# Minibinder design against a glucan endo-1,3-beta-glucosidase

The target was glucan endo-1,3-beta-glucosidase 12 from Phtheirospermum japonicum, possibly a single domain of it: MAEWCIADEQTPDTELQVGLDWACGRGGANCTKIQPGQACFPPNTVKAHASYAFNNYYQKYKHRGASCYFKGAAITTDLDPSK

The starting design was a 94-residue minibinder: MIAWVSLEGRLYLLTVRDNKDGSVTIQLADETDPDSIPGREPKRQVILRFRSAEEAVAFMRRHGSEAVVRDGRVVVLKVADELIRALAARMAAQ

In silico complex, binder last:
């Protein structure tokens, strides 16, 4: 049960951005903390923000059909990304 | 490993994933139609699970692909059209 959904390291930023935008928008993730001035904004990279957004979405909706698919831009991991 | 493959008028996404329990998942999704939802499972897909990296590599090599086990993980060197066709055939048979 301890699975996280984070950005795939080999996916280009442009594709990660598409997934990030979907997760924070129509996906319904809470992306407040990755906005400028917020705790999870650093590091200011698309990869870090996409990882946050994918995982926020995944954890929030995992009992309502959420998947770590993201057209290949995301990968599941058993390493807690908060570390 | 993740690869986009165009074959015979269709666009596929191939994923080969090493799971934490040592098993390997091979997934082919048909993304030709732009109706998939990023955070949801695609409906036009096939998913095969192998008990080990060795079994997954054997399957891929049986279908013309080049793959090895390295450090207990699957390393895919070449994806053959034959593998895509075999996975797509299984998808159609569901």
């Amino acid at each position: 049960m301890a699975e996280w959904c984070i950005a795939d390291e080999q996916t280009p930023d442009t594709e990660l951005q598409v997934g990030l935008d979907w997760a924070c928008g129509r996906g319904g993730a809470n992306c407040t903390k990755i906005q400028p001035g917020q705790a999870c904004f650093p590091p200011n990279t698309v990869k870090a923000h996409a990882s946050y957004a994918f995982n926020n979405y995944y954890q929030k909706y995992k009992h309502r059909g959420a998947s770590c698919y993201f057209k290949g831009a995301a990968i599941t991991t058993d390493l807690d990304p908060s570390k | 490993m993740i690869a986009w493959v165009s074959l015979e008028g269709r666009l596929y996404l191939l994923t080969v994933r090493d799971n934490k329990d040592g098993s390997v998942t091979i997934q082919l999704a048909d993304e030709t139609d732009p109706d998939s939802i990023p955070g949801r499972e695609p409906k036009r897909q096939v998913i095969l699970r192998f008990r080990s990296a060795e079994e997954a590599v054997a399957f891929m090599r049986r279908h013309g692909s080049e793959a090895v086990v390295r450090d207990g993980r699957v390393v895919v060197l070449k994806v053959a059209d034959e593998l895509i066709r075999a996975l797509a055939a299984r998808m159609a048979a569901q």

The site lay mainly on the target loop from Arg64 to Gly72, with Trp22 and Tyr57 contributed by helices. Binder residues 37 to 42 formed a loop against this surface, while the binder's first three strands reached the target's Tyr69, Lys71 and Gly72.

Nothing was measured in the lab: all structures were computed, and each effect was judged from the modelled interface. Every candidate carried mutations in the binder and was compared with the parent, the best design up to that point.

## 1. p.Arg40His

Arg40, in the binder's loop, hydrogen-bonded to the backbone of the target's Arg64. Histidine here was predicted to weaken binding, and the parent was kept. His40 only grazed the target's Tyr57, Gly65, Ser67 and Tyr69, probably because its short side chain could not reach the backbone as arginine had.

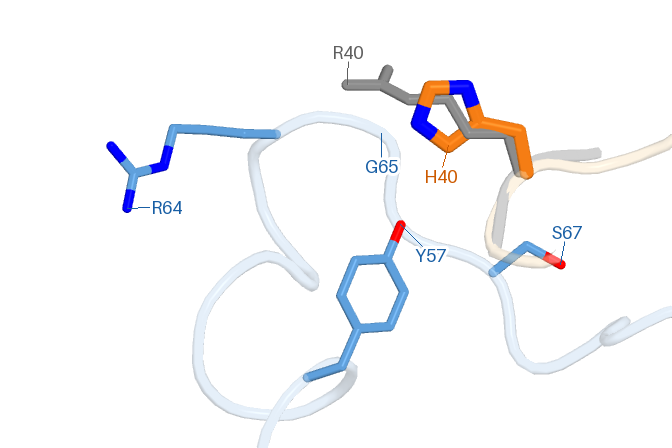
p.Arg40His near the target's Tyr57, Arg64, Gly65 and Ser67, with the old side chain gray, the new one orange and target residues blue. In every panel, a dashed line is a polar contact in that particular model; only those that persist from model to model count as bonds in the text.

## 2. p.Glu31Met

The binder's loop residue Glu31 lay against the target's Tyr69 and hydrogen-bonded to it. The mutation was predicted to weaken binding greatly and was dropped. The candidate could not be placed reliably on the target. Methionine offers similar length without a carboxylate, which suggested that the polar interaction mattered.

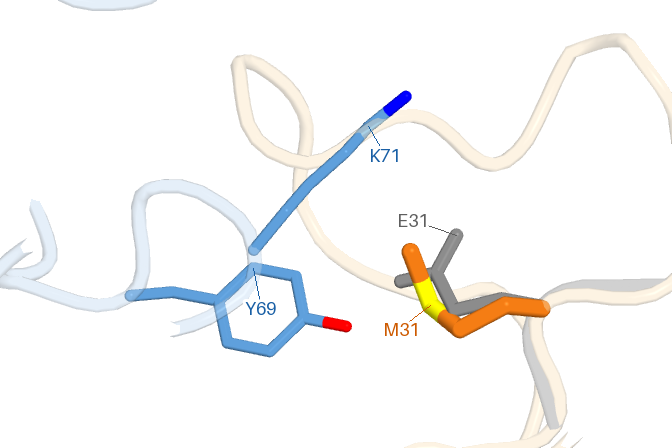
p.Glu31Met, overlaid on the parent's pose, with the target's Tyr69 and Lys71.

## 3. p.Arg40Asn

This candidate put asparagine in place of the binder arginine that bonded to the target's Arg64 backbone. It was predicted to weaken binding severely, so Arg40 stayed. No dependable pose emerged. Asparagine can donate hydrogen bonds, but was presumably too short to supply this one.

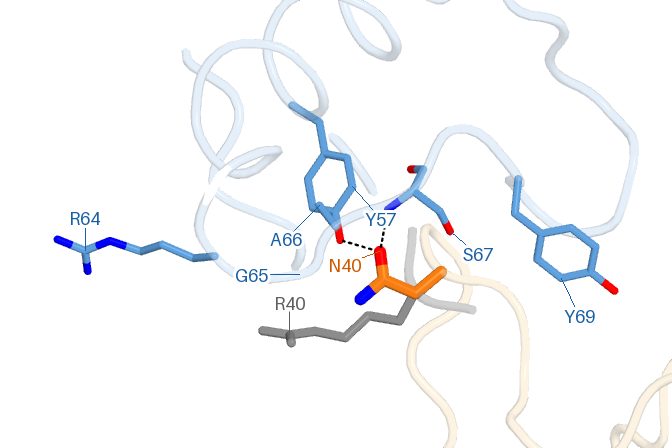
p.Arg40Asn beside the target's Tyr57, Arg64, Gly65, Ala66, Ser67 and Tyr69.

## 4. p.Gln27Arg

Gln27, on the binder's third strand, only brushed the target's Tyr69. Arginine was predicted to leave binding essentially unchanged and was not adopted.

Arg27 rested on Tyr69, but the binder's Leu13 and Ala29 left that ring, and its Lys20 left the target's Asp78. Meanwhile, binder Ile2 reached target Glu15, and the target's Lys71 gained a salt bridge from Glu31 and a contact from Pro38. Gains and losses apparently cancelled.

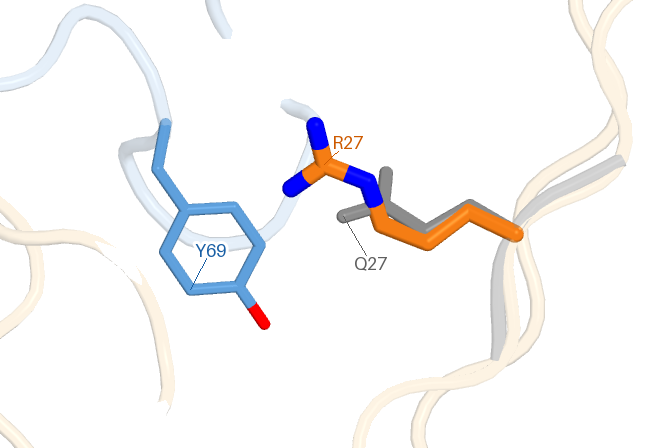
p.Gln27Arg and the target's Tyr69, with the parent overlaid on the new pose.

## 5. p.Arg40Lys

Lysine kept the positive charge of binder Arg40, the partner of the target's Arg64 backbone. The change was predicted to weaken binding, and the parent stood.

Lys40 merely skimmed the target's Gly65, Ser67 and Tyr69. Binder Arg17, Glu31 and Glu41 gained interactions with target Ile75, Lys71 and Ser67, respectively, while binder Leu13, Lys20 and Ala29 lost contacts. With histidine, asparagine and lysine all falling short, the position seemed to need arginine's reach and guanidinium group, beyond charge alone.

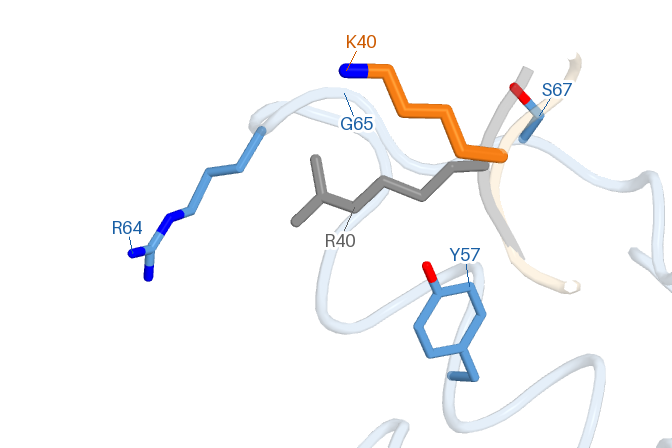
p.Arg40Lys with the target's Tyr57, Arg64, Gly65 and Ser67.

## 6. p.Pro38Asn

Pro38, in the binder's loop, nestled against the target's Trp22 and Phe70 and shared a backbone hydrogen bond with Phe70. Asparagine was predicted to weaken binding sharply and was discarded. The pose became uncertain. A flexible, polar residue was probably a poor substitute for a rigid, nonpolar ring against two aromatics.

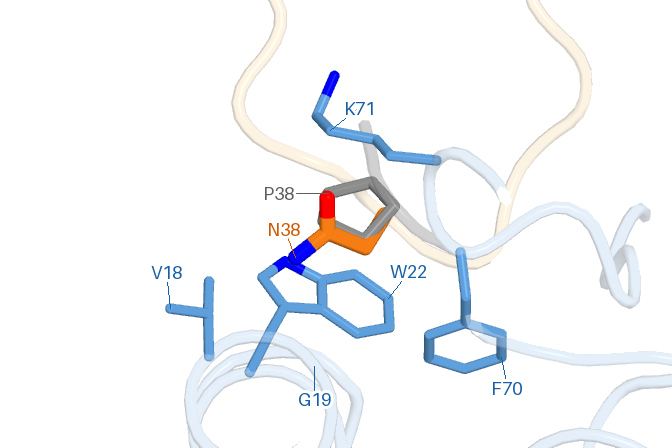
p.Pro38Asn near the target's Val18, Gly19, Trp22, Phe70 and Lys71.

## 7. p.Pro38Val

Valine, small and nonpolar, replaced the same binder proline against the target's Trp22 and Phe70. It too was predicted to weaken binding greatly, and Pro38 was retained.

Val38 preserved both aromatic contacts and the backbone bond, and binder Lys20 even gained a salt bridge to target Asp78. The contacts therefore did not explain the result. Proline's restraint of the loop backbone may have been the missing ingredient.

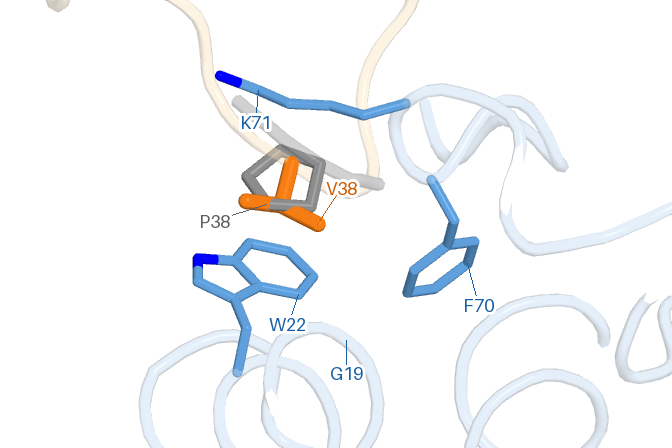
p.Pro38Val beside the target's Gly19, Trp22, Phe70 and Lys71.

## 8. p.Arg17Leu + p.Ala89Glu

Arg17, on the binder's second strand, made only a glancing contact with the target's Thr76. Ala89, in the binder's second helix, had no consistent partner on the target. Together the mutations were predicted to strengthen binding, and this candidate became the parent.

Leu17 settled against the target's Asp8 and Ile75, while Glu89 stayed clear. Binder Lys20 traded target Asp78 for Ile75 and a salt bridge to Glu9. Binder Gln27 gained the target's Tyr69 as Leu13 lost it, and binder Trp4 left target Lys71. Nonpolar packing on Ile75 was a plausible benefit, but neither mutation was tested alone.

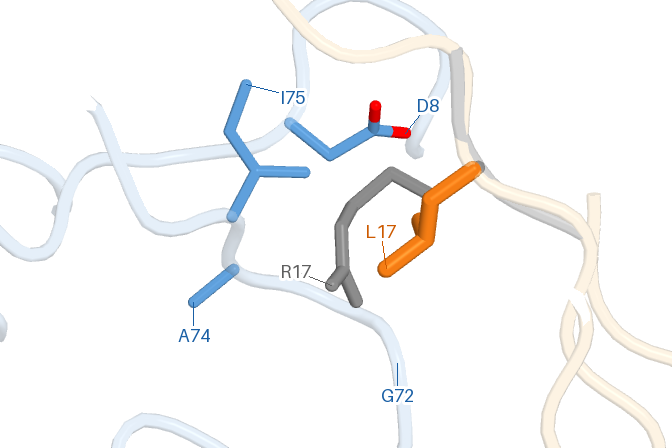
p.Arg17Leu with the target's Asp8, Gly72, Ala74 and Ile75, the earlier binder overlaid on the new pose.

## 9. p.Pro42Arg

The binder's loop residue Pro42 sat against the target's Tyr69. Arginine was predicted to weaken binding drastically and went no further. The model found no convincing placement. A long, charged side chain may have disturbed both the ring packing and the loop's shape.

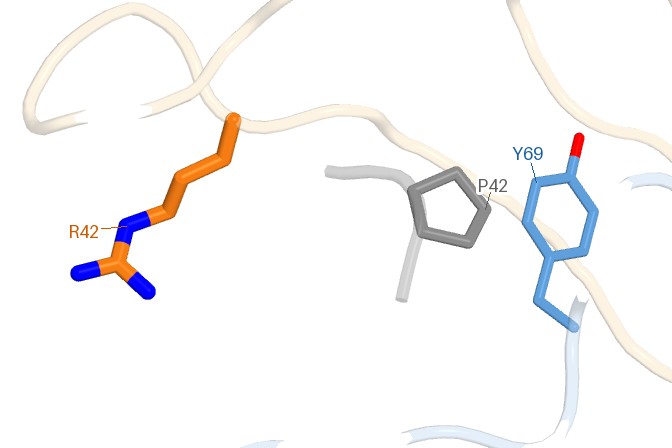
p.Pro42Arg, overlaid on the parent's pose, with the target's Tyr69.

## 10. p.Ile2Thr

Ile2, on the binder's first strand, touched the target's Gly72. Threonine was predicted to strengthen binding and was carried forward.

Thr2 kept that contact, and binder Asn19 replaced Lys20 against the target's Ile75. The contacts offered no clear explanation, though a smaller side chain, still branched at the beta carbon, may have fitted better beside Gly72.

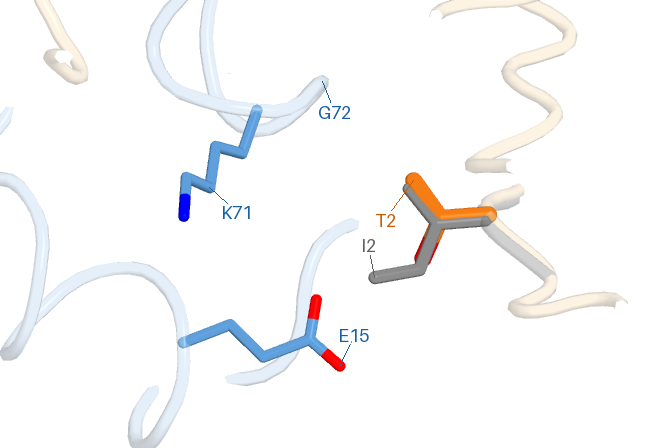
p.Ile2Thr near the target's Glu15, Lys71 and Gly72.

## 11. p.Val68Glu

Val68, on the binder's fifth strand, made no lasting contact with the target. Glutamate was predicted to have little effect on binding, so the parent remained. Glu68 found no partner either, and its charge was probably too remote to matter.

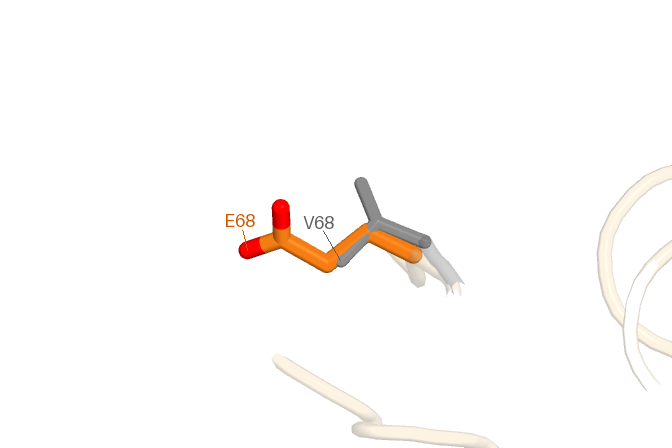
p.Val68Glu, with no target residue close enough to draw.

## 12. p.Thr2Leu

The binder's Thr2 rested on the target's Gly72. Leucine was predicted to weaken binding greatly, and threonine stayed.

Leu2 touched the target's Glu15 instead, and binder Asn19 lost target Ile75. Isoleucine, of the same size, had reached Gly72, so shape seemed important. Both isoleucine and threonine branch next to the backbone, which suits strands, whereas leucine branches farther out.

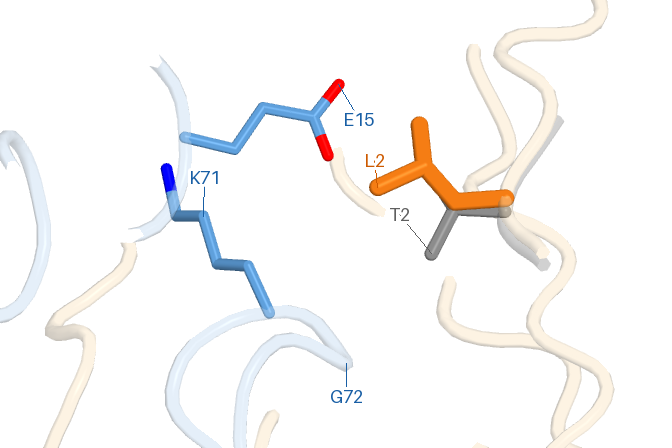
p.Thr2Leu with the target's Glu15, Lys71 and Gly72.

## 13. p.Gly39Asn + p.Pro42Arg

The backbone of binder Gly39 hydrogen-bonded to the target's Tyr57 and to its Ser67 backbone, while binder Pro42 lay on target Tyr69. The pair was predicted to weaken binding severely and was set aside.

No reliable pose was found. A side chain at position 39 might crowd this close backbone approach, but p.Pro42Arg alone had already caused a large predicted loss, leaving the effect of Asn39 unknown.

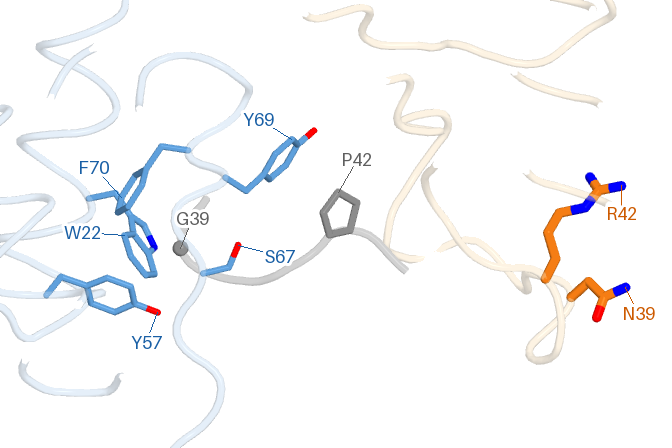
p.Gly39Asn + p.Pro42Arg, overlaid on the parent's pose, with the target's Trp22, Tyr57, Ser67, Tyr69 and Phe70.

## 14. p.Ala80Gly

Ala80 lay in a binder loop without regular target contact. Glycine was predicted to leave binding about the same and was not kept. Gly80 also stayed off the interface, so the lost methyl group apparently mattered little.

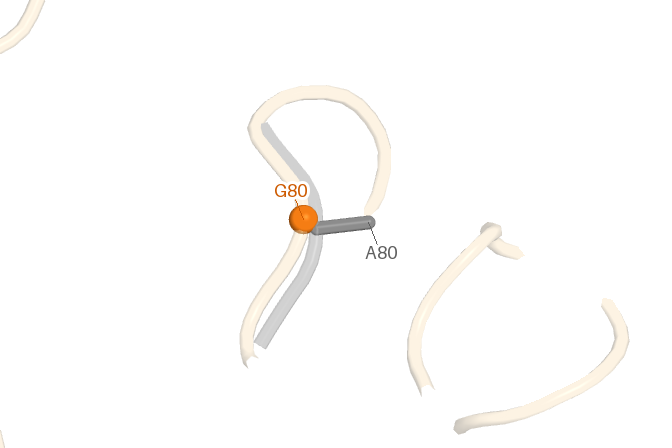
p.Ala80Gly, with no target residue near enough to show.

## 15. p.Glu31Ala + p.Glu41Ala

In this parent, binder Glu31 hydrogen-bonded to the target's Tyr69 and formed a salt bridge with its Lys71. Binder Glu41 lay against target Ser67 and hydrogen-bonded to it. The double mutation was predicted to weaken binding sharply, and both glutamates were retained.

The candidate lacked a trustworthy pose, plausibly because alanine could make none of those side-chain bonds. This agreed with p.Glu31Met, but did not isolate the contribution of Glu41.

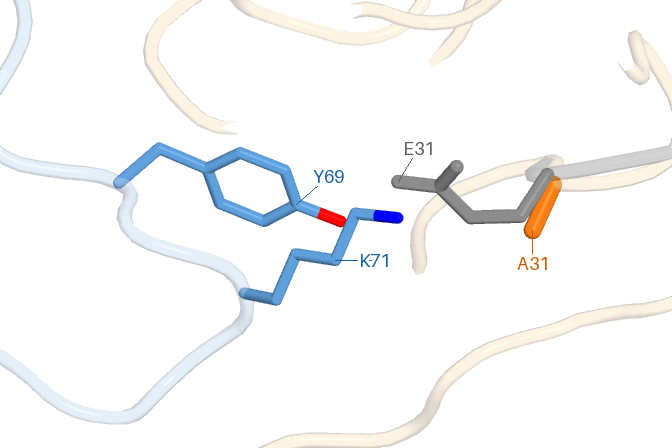
p.Glu31Ala, overlaid on the parent's pose, with the target's Tyr69 and Lys71.

## 16. p.Thr15Ile

Thr15, on the binder's second strand, touched the target's Gly72. Isoleucine was predicted to strengthen binding, making this candidate the new parent.

Ile15 kept Gly72 and extended to the target's Tyr69 and Lys71, although binder Gln27 left Tyr69. The larger nonpolar side chain probably covered more of the tyrosine ring and the lysine's hydrocarbon stem while preserving beta branching.

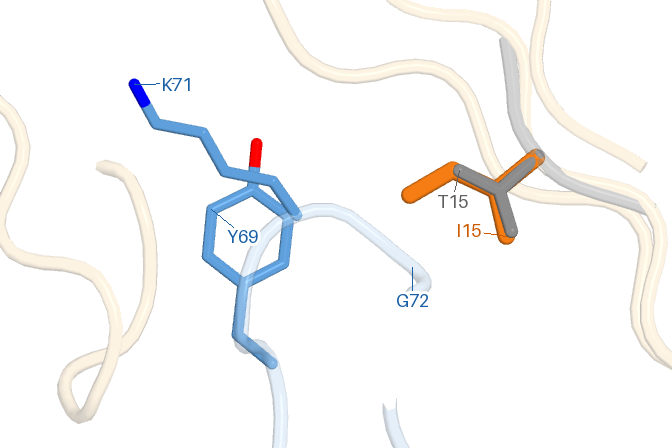
p.Thr15Ile with the target's Tyr69, Lys71 and Gly72.

## 17. p.Pro38Phe + p.Pro42Arg

Binder Pro38 met the target's Trp22 and Phe70, with a backbone bond to the latter, and binder Pro42 met target Tyr69. Replacing both was predicted to weaken binding greatly, so the parent was kept.

The pose was unresolved. Phenylalanine may have been too bulky or left the loop too loose, but the accompanying p.Pro42Arg could have accounted for the loss by itself.

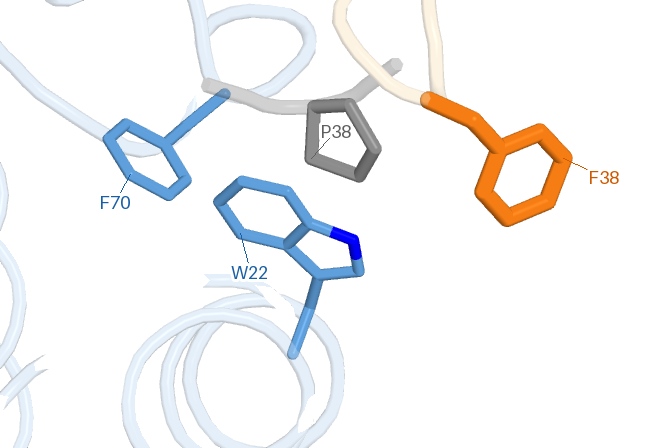
p.Pro38Phe, overlaid on the parent's pose, with the target's Trp22 and Phe70.

## The final design

Candidate 16 was the best overall, carrying p.Ile2Thr + p.Thr15Ile + p.Arg17Leu + p.Ala89Glu. Its interface was modelled with confidence, and it was predicted to bind far more strongly than the starting design.

Its sequence was: MTAWVSLEGRLYLLIVLDNKDGSVTIQLADETDPDSIPGREPKRQVILRFRSAEEAVAFMRRHGSEAVVRDGRVVVLKVADELIRALAERMAAQ

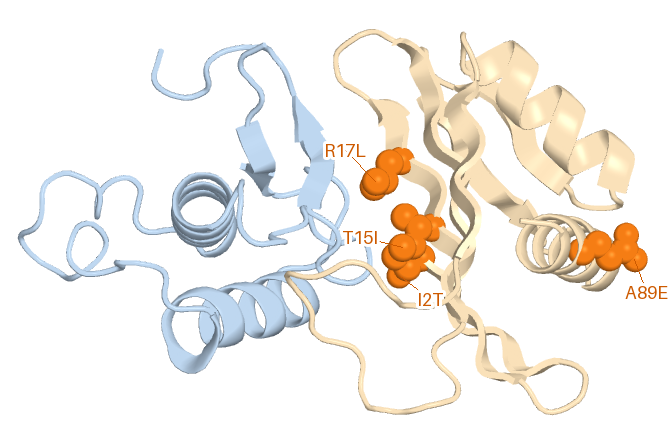
The final complex, with the target pale blue, the binder pale orange and side chains that differ from the start as orange spheres.

## What the target wanted

The predictions favored preserving the binder's loop. Ile37 and Pro38 covered the target's Trp22, Pro38 also met Phe70, and Pro42 lay on Tyr69. Binder Arg40 supplied a long hydrogen-bond donor for the target's Arg64 backbone, and binder Glu31 an acceptor for Tyr69. Binder Gly39 and Glu41 both bonded to target Ser67, though neither was tested separately.

On the binder's strands, the predictions favored a small, beta-branched threonine at position 2 beside the target's Gly72, and a larger, nonpolar isoleucine at 15 across its Tyr69, Lys71 and Gly72. Leucine at 17, against target Asp8 and Ile75, was supported only together with Glu89. In the final model, binder Asp18 and Lys20 added polar links to the target's Gln10 and Glu9.

The predictions argued against replacing either binder proline, shortening Arg40, removing the carboxylate of Glu31 or placing leucine at position 2. Arginine at 27 and the remote mutations at 68 and 80 brought no predicted gain.